Side-chain recognition between a nanobody and a ribonuclease P protein

The starting design was a 125-residue nanobody set against a largely helical surface of its target, the ribonuclease P protein component from Candidatus Komeilibacteria. All structures and binding effects described here were computed, and none was measured.

Target sequence: MLPRDHRLRGDQQFKKLARYGRSFFGSAVHLKMVQSGQQQTRFAFVVSTKISKRAVVRNTIRRRMREIIRKELPQLKSGFDVLLIARPKAATLEYWELQGQIVELLNKARLFSS

Starting nanobody: DVQLVESGGGLVQPGGSLRLSCAASGRSIEYTVMGWFRQAPGKEREFVVAIYAGLTIKDAVSLEGRFTISRDNAKNTVYLQINSLRPEDTAVYYCASGKGYDRLLVGYPSYYEYWGQGTLVTVSS

This is the structural model for those sequences.
């Protein structure tokens, strides 16, 4: 999973990000972000029951999103809080398709180190 | 079944430019890794550049910014713009496609599942 320093924690920080974060939309994932003032960029992942009522399906999507982010961590900027929200299409994608959507959103959000 | 067809090669003078195309069928190029390789006579295939999810991956030292990759998802086509052509750029240029992305492996031919037939670029000396 993600290292502890890269996990977004705290109800207040989550609410600030969810409410005021800048949004980037893909067909399977919605990305929200805000500059946090923290040293490390931190991530939270949301997969609601609207995507699937089966917990196994939701947990699989959540695990895939975490792994995709973990692999990209060395190439990402520091100092942000980032929320990844699965959309219903995420349940029908293969891993490599979900990977492409998330990497594209990170690029659009300018979260990659130059 | 996946097919890649390169086109746009030809004879060009030093300092000239060419745009190569790679039309894909049987697989969407969106969210795949698409790479360009080249093979000069008597040499092994070498990596030129790849594109994945809007990110360009290239060996900046060997290419000096003369090679630019782009894609058109609606036409399912990848392009390679080659500027300031030199005689040492003479090679067969190959397009390749793979699933997923690995920053460490994308430069290796064995990473790619499908290959085009190649298009010859000849730069006069």
């Amino acid at each position: 999973m993600l290292p502890r320093d890269h996990r977004l924690r705290g109800d207040q920080q989550f609410k600030k990000l969810a409410r005021y974060g800048r949004s980037f939309f893909g067909s399977a994932v919605h990305l929200k972000m805000v500059q946090s003032g923290q040293q490390q960029t931190r991530f939270a992942f949301v997969v609601s029951t609207k995507i699937s009522k089966r917990a196994v399906v939701r947990n699989t999507i959540r695990r895939r999103m975490r792994e995709i982010i973990r692999k990209e961590l060395p190439q990402l900027k520091s100092g942000f809080d980032v929320l990844l929200i699965a959309r219903p299409k995420a349940a029908t994608l293969e891993y490599w398709e979900l990977q492409g959507q998330i990497v594209e959103l990170l690029n659009k959000a300018r979260l990659f180190s130059s | 079944d996946v097919q890649l067809v390169e086109s746009g090669g030809g004879l060009v003078q030093p300092g000239g430019s060419l745009r190569l195309s790679c039309a894909a069928s049987g697989r969407s190029i969106e969210y795949t890794v698409m790479g360009w390789f080249r093979q000069a006579p008597g040499k092994e295939r070498e990596f030129v550049v790849a594109i994945y999810a809007g990110l360009t991956i290239k060996d900046a030292v060997s290419l000096e910014g003369r090679f630019t990759i782009s894609r058109d998802n609606a036409k399912n086509t990848v392009y390679l713009q080659i500027n300031s052509l030199r005689p040492e750029d003479t090679a067969v240029y190959y397009c390749a496609s793979g699933k997923g992305y690995d920053r460490l492996l994308v430069g290796y031919p064995s990473y790619y599942e499908y290959w085009g037939q190649g298009t010859l670029v000849t730069v006069s000396s």

Numbering runs sequentially along each chain, not by an antibody scheme. All three binding loops took part. In CDR1, Y31 lay against target G100 and Q101, and T32 against target W96. In CDR2, Y52, A53 and L55 gathered around target V103. In CDR3, K99 met target W96, the Y101 backbone hydrogen-bonded to target Q99, and R103 formed a salt bridge with target E72. Target E104 paired with framework R71 and lay near binder E30.

1. The first candidate combined the binder substitutions G100->D and R103->K. The glycine had grazed target W96 and Q99, while the arginine had met target E72 and Q75. Predicted affinity for the target worsened. No reliable pose emerged, so keeping a positive charge at 103 was apparently insufficient in this pairing.

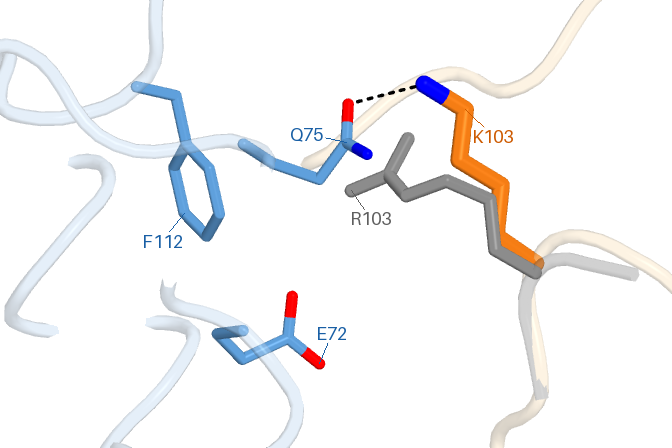
R103->K near target E72, Q75 and F112, with the old side chain gray, the new one orange and target residues blue. Each close-up shows one of several predicted models, with close polar atoms joined by dashes; the discussion ignores those that don't recur across predictions.

2. K99->D and R103->Q replaced a lysine resting on target W96 and the arginine paired with target E72. For this pair, computed binding was lower. The complex could not be placed with confidence; losing two positive charges beside an acidic surface may have contributed.

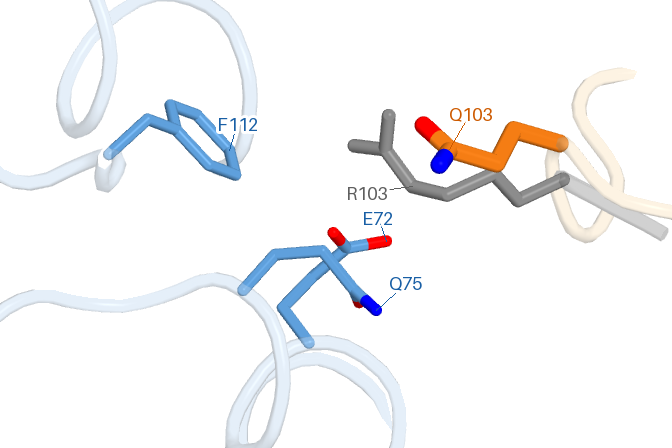
R103->Q, laid onto the earlier design's pose, with target E72, Q75 and F112.

3. T32->M altered a contact with target W96, and Y52->F a ring that covered target Q99, G100 and V103 and hydrogen-bonded to that glycine's backbone. For this variant, modelled binding probably improved, making it the running best. Both new residues kept the packing, although the hydrogen bond and the bridge from binder R71 to target E104 disappeared. Better nonpolar contact may have outweighed those losses.

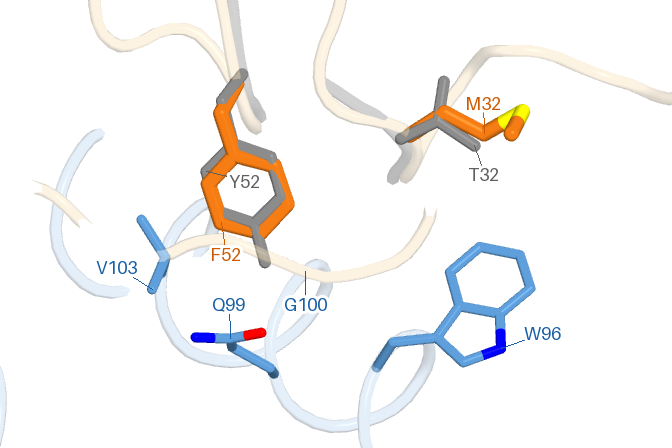
Y52->F and T32->M with target W96, Q99, G100 and V103.

4. G100->V and Y101->F changed the glycine skimming target W96 and Q99 and the tyrosine whose backbone bonded to target Q99. Predicted affinity improved greatly, and both substitutions were carried forward. V100 packed against target Y95 and W96, while F101 kept the backbone bond. Valine plausibly filled space beside the two aromatic rings, though its effect was not isolated.

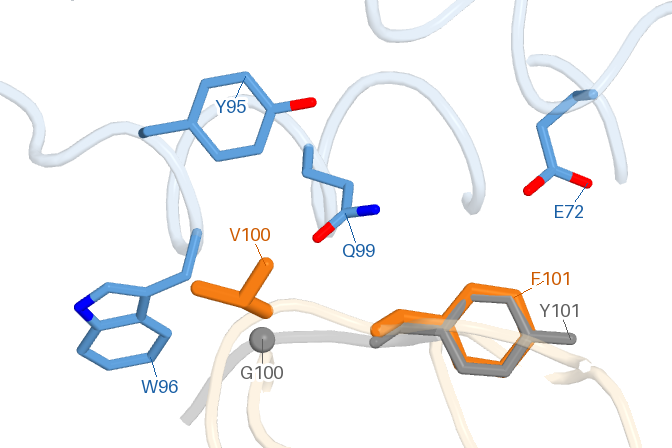
Y101->F and G100->V with target E72, Y95, W96 and Q99.

5. F52->Y and F101->Y returned hydroxyls to the ring over target Q99, G100 and V103 and to the residue bonded to target Q99. For these substitutions, computed binding was much lower. Y52 regained its hydrogen bond but left target Q99, and binder L55 lost target V103. The bond perhaps failed to repay the cost of shedding water and disturbing the packing.

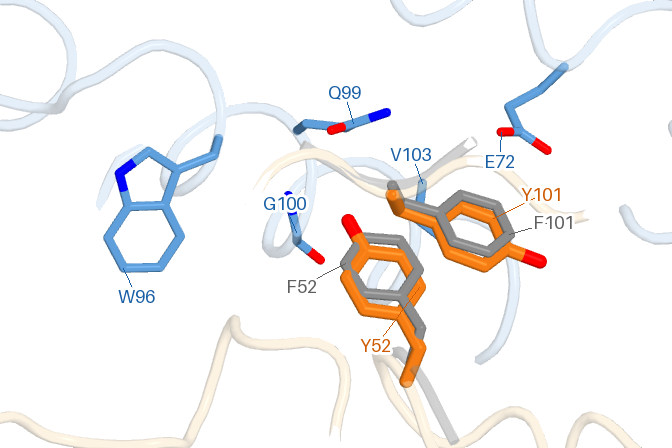
F52->Y and F101->Y with target E72, W96, Q99, G100 and V103.

6. V100->Q and F101->L replaced the valine on target Y95 and W96 and the phenylalanine bonded to target Q99. For this variant, modelled binding probably deteriorated sharply. Those contacts survived, but binder L55 parted from target V103. A polar residue at 100 or a smaller one at 101 may have fitted less well.

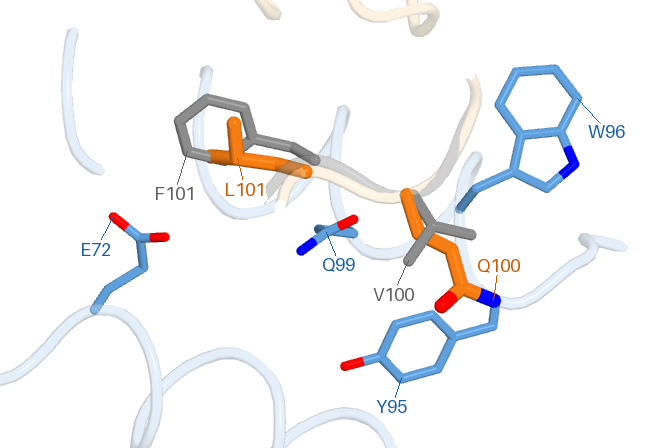
V100->Q and F101->L with target E72, Y95, W96 and Q99.

7. A53->R enlarged a residue lying against target V103 and E104, while R103->H replaced the partner of target E72. Predicted affinity worsened greatly. No dependable pose was found. Crowding at 53 and loss of the salt bridge were both plausible causes.

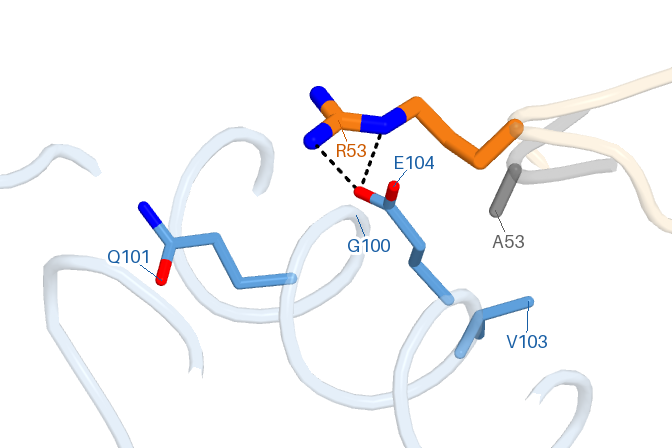
A53->R with target G100, Q101, V103 and E104.

8. G54->T and R103->S changed a glycine brushing target N107 and the arginine at target E72 and Q75. For this pair, expected binding was much lower. The arrangement of the chains was uncertain, but serine, short and neutral, could not have reproduced the salt bridge.

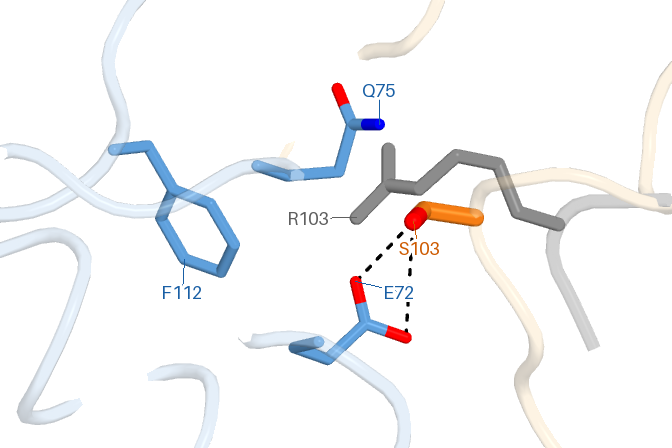
R103->S with target E72, Q75 and F112.

9. A53->V and F101->H altered the alanine against target V103 and E104 and the phenylalanine bonded to target Q99. For this variant, computed binding probably deteriorated. V53 additionally reached target G100, and H101 kept the backbone bond while packing against target Q99. The added contacts did not explain the decline.

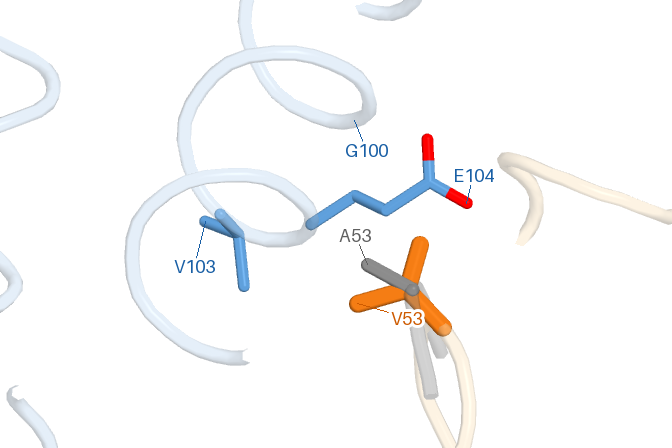
A53->V with target G100, V103 and E104.

10. I29->L changed a residue with no lasting target contact, and M32->I the methionine on target W96. Predicted affinity worsened. L29 remained uninvolved, and I32 still met the tryptophan. A branched side chain may have followed the ring less closely than flexible methionine, or the change at 29 may have affected the loop.

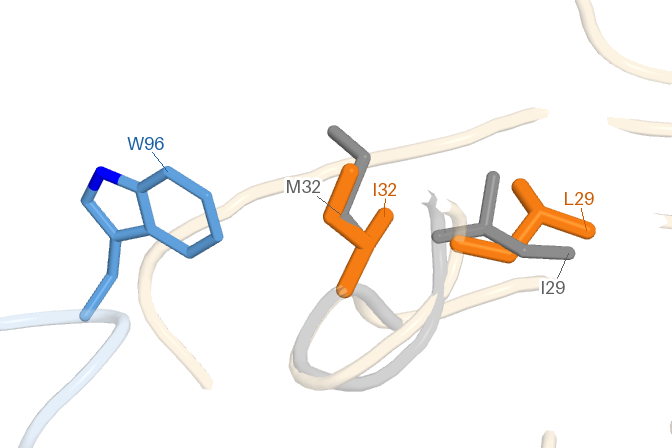
M32->I and I29->L with target W96.

11. R27->D and F101->K replaced a CDR1 arginine that lay on target W96 in the running best and the phenylalanine bonded to target Q99. For these substitutions, modelled binding was far lower. Without a trustworthy pose the cause stayed open, although aspartate generally suits an aromatic face less well than arginine does.

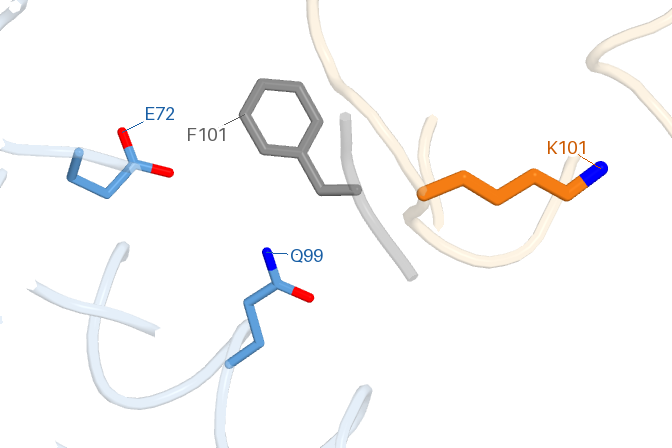
F101->K with target E72 and Q99.

12. Y31->W came with F101->L. The tyrosine had touched target W96, G100 and Q101 and hydrogen-bonded to target E104; the phenylalanine had bonded to target Q99. For this variant, computed binding probably deteriorated markedly. W31 traded its hydrogen bond for packing, and L101 kept the backbone bond. Binder L55 lost target V103, as in candidate 6, hinting that the shared leucine substitution shifted the fit.

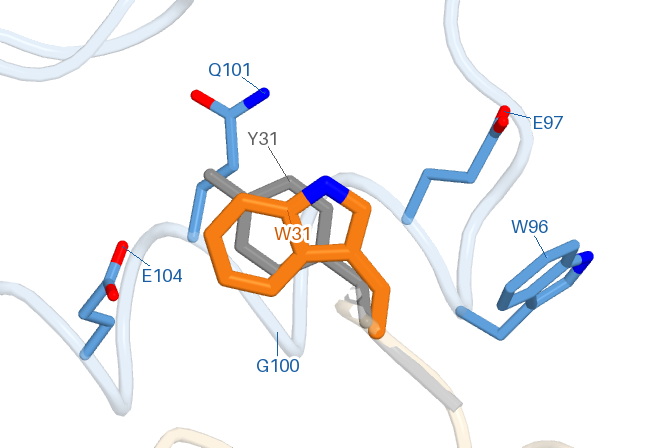
Y31->W with target W96, E97, G100, Q101 and E104.

13. V100->I lengthened the side chain on target Y95 and W96, and R103->Y replaced the arginine at target E72 and Q75. Predicted affinity worsened greatly. No pose was convincing. The missing charge was a likely contributor, though extra bulk at 100 could not be excluded.

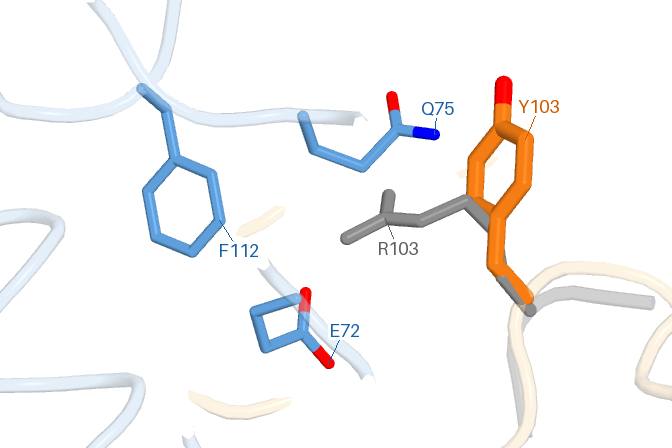
R103->Y with target E72, Q75 and F112.

14. F52->Q and G54->Y changed the ring over target Q99, G100 and V103 and the glycine just reaching target N107. For this pair, expected binding was much lower. The nanobody had no well-defined placement, perhaps because CDR2 had lost both a nonpolar face and a flexible glycine.

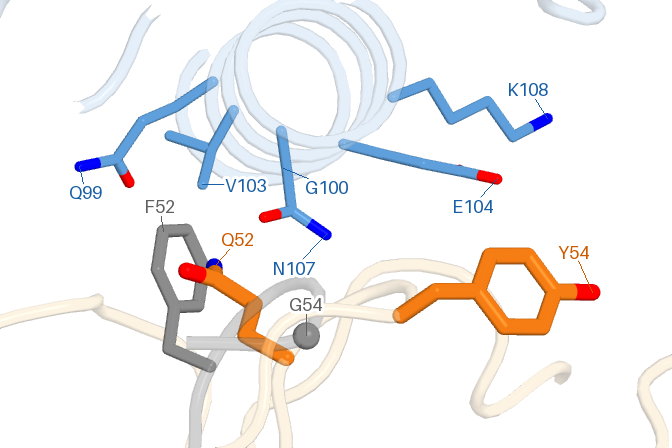
F52->Q and G54->Y with target Q99, G100, V103, E104, N107 and K108.

15. E30->R reversed a negative charge near target E104, while Y108->K changed a CDR3 residue with no persistent target contact. For this variant, modelled binding probably improved greatly, and it became the running best. R30 formed a salt bridge with target E104, despite lying near target K108; the binder's own K108 made no steady contact. Turning repulsion into attraction was the likeliest explanation, although the substitutions were not tested separately.

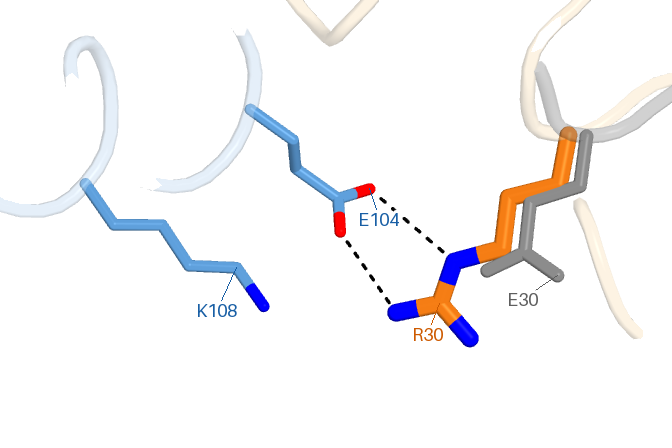
E30->R with target E104 and K108.

16. V100->G and F101->Y restored the starting residues where the binder met target Y95, W96 and Q99. Predicted affinity worsened. The glycine only grazed target W96 and Q99, while the tyrosine kept the backbone bond. Binder Y31 left target W96 and gained packing and a hydrogen bond with target E104. Reduced cover of the aromatic patch probably mattered, consistent with candidate 4.

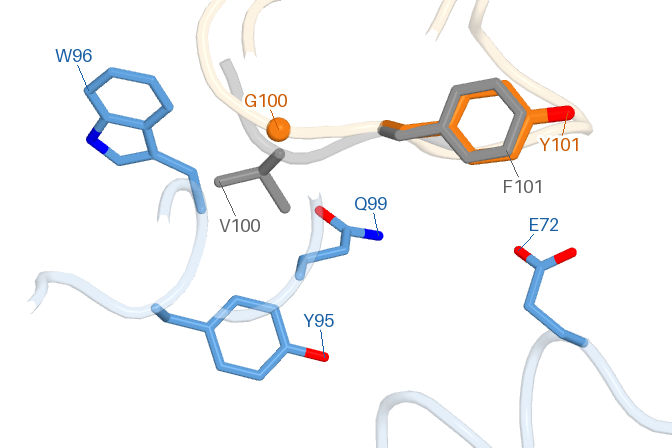
V100->G and F101->Y with target E72, Y95, W96 and Q99.

17. G54->A and R103->Y replaced the glycine near target N107 and the arginine at target E72 and Q75. For these substitutions, computed binding was much lower. A54 made only glancing contact, while Y103 met both of the arginine's partners and hydrogen-bonded to target E72. A neutral hydrogen bond seemed a poor replacement for a charge pair.

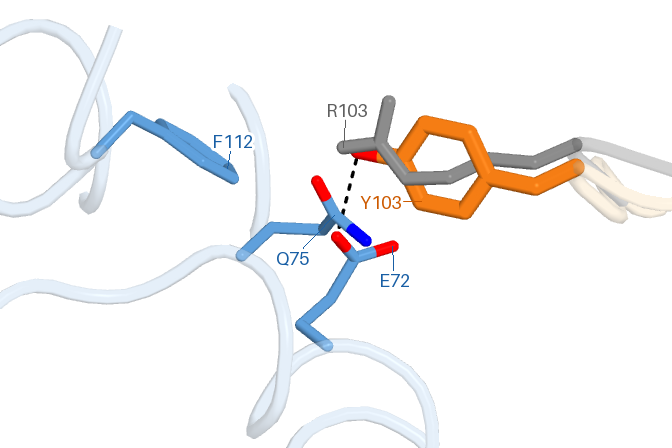
R103->Y with target E72, Q75 and F112.

18. Y31->F accompanied R103->Y. The tyrosine had touched target W96, G100 and Q101, hydrogen-bonding to the last, and the arginine had bridged to target E72. For this variant, modelled binding probably deteriorated sharply. F31 lost the hydrogen bond and target W96, and Y103 retained only target Q75. Losses at either site could have been responsible.

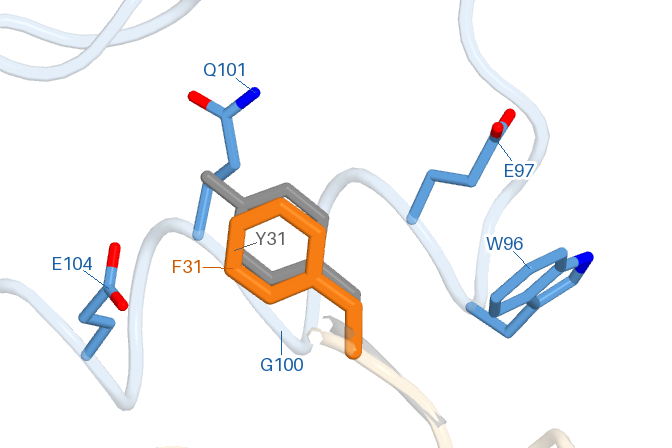
Y31->F with target W96, E97, G100, Q101 and E104.

The best design overall was candidate 15, carrying E30->R, T32->M, Y52->F, G100->V, Y101->F and Y108->K. Its interface was modelled with confidence, and it was predicted to bind far better than the starting design.

Final nanobody: DVQLVESGGGLVQPGGSLRLSCAASGRSIRYMVMGWFRQAPGKEREFVVAIFAGLTIKDAVSLEGRFTISRDNAKNTVYLQINSLRPEDTAVYYCASGKVFDRLLVGKPSYYEYWGQGTLVTVSS

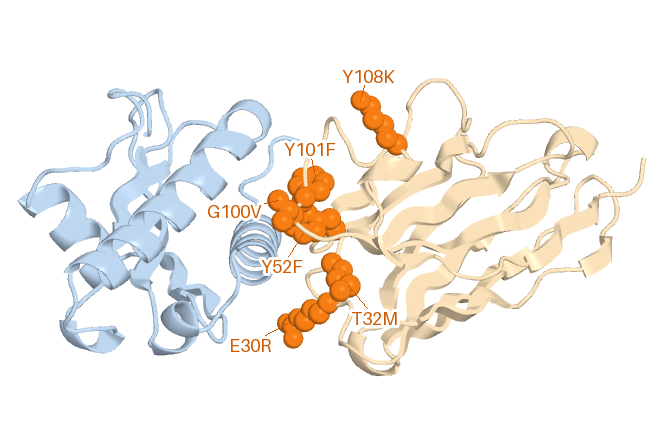
The final complex, with the target pale blue, the binder pale orange and side chains that differ from the start as orange spheres.

The predictions favored a nonpolar center flanked by complementary charges. Binder R27, Y31, M32, K99 and V100 surrounded target W96, with the valine also reaching target Y95. Phenylalanine at 52, a small alanine at 53 and leucine at 55 covered target V103. Phenylalanine was preferred at binder 101, although its backbone bond to target Q99 did not explain why. Arginines at binder 30 and 103 paired with target E104 and E72, respectively.

The predictions disfavored every candidate that replaced binder R103, even with lysine, along with those that enlarged A53 or G54, altered Y31, or put polar side chains at 52, 100 or 101. Because substitutions came in pairs, these preferences remained inferences, but an added contact or hydrogen bond was no guarantee of stronger predicted binding.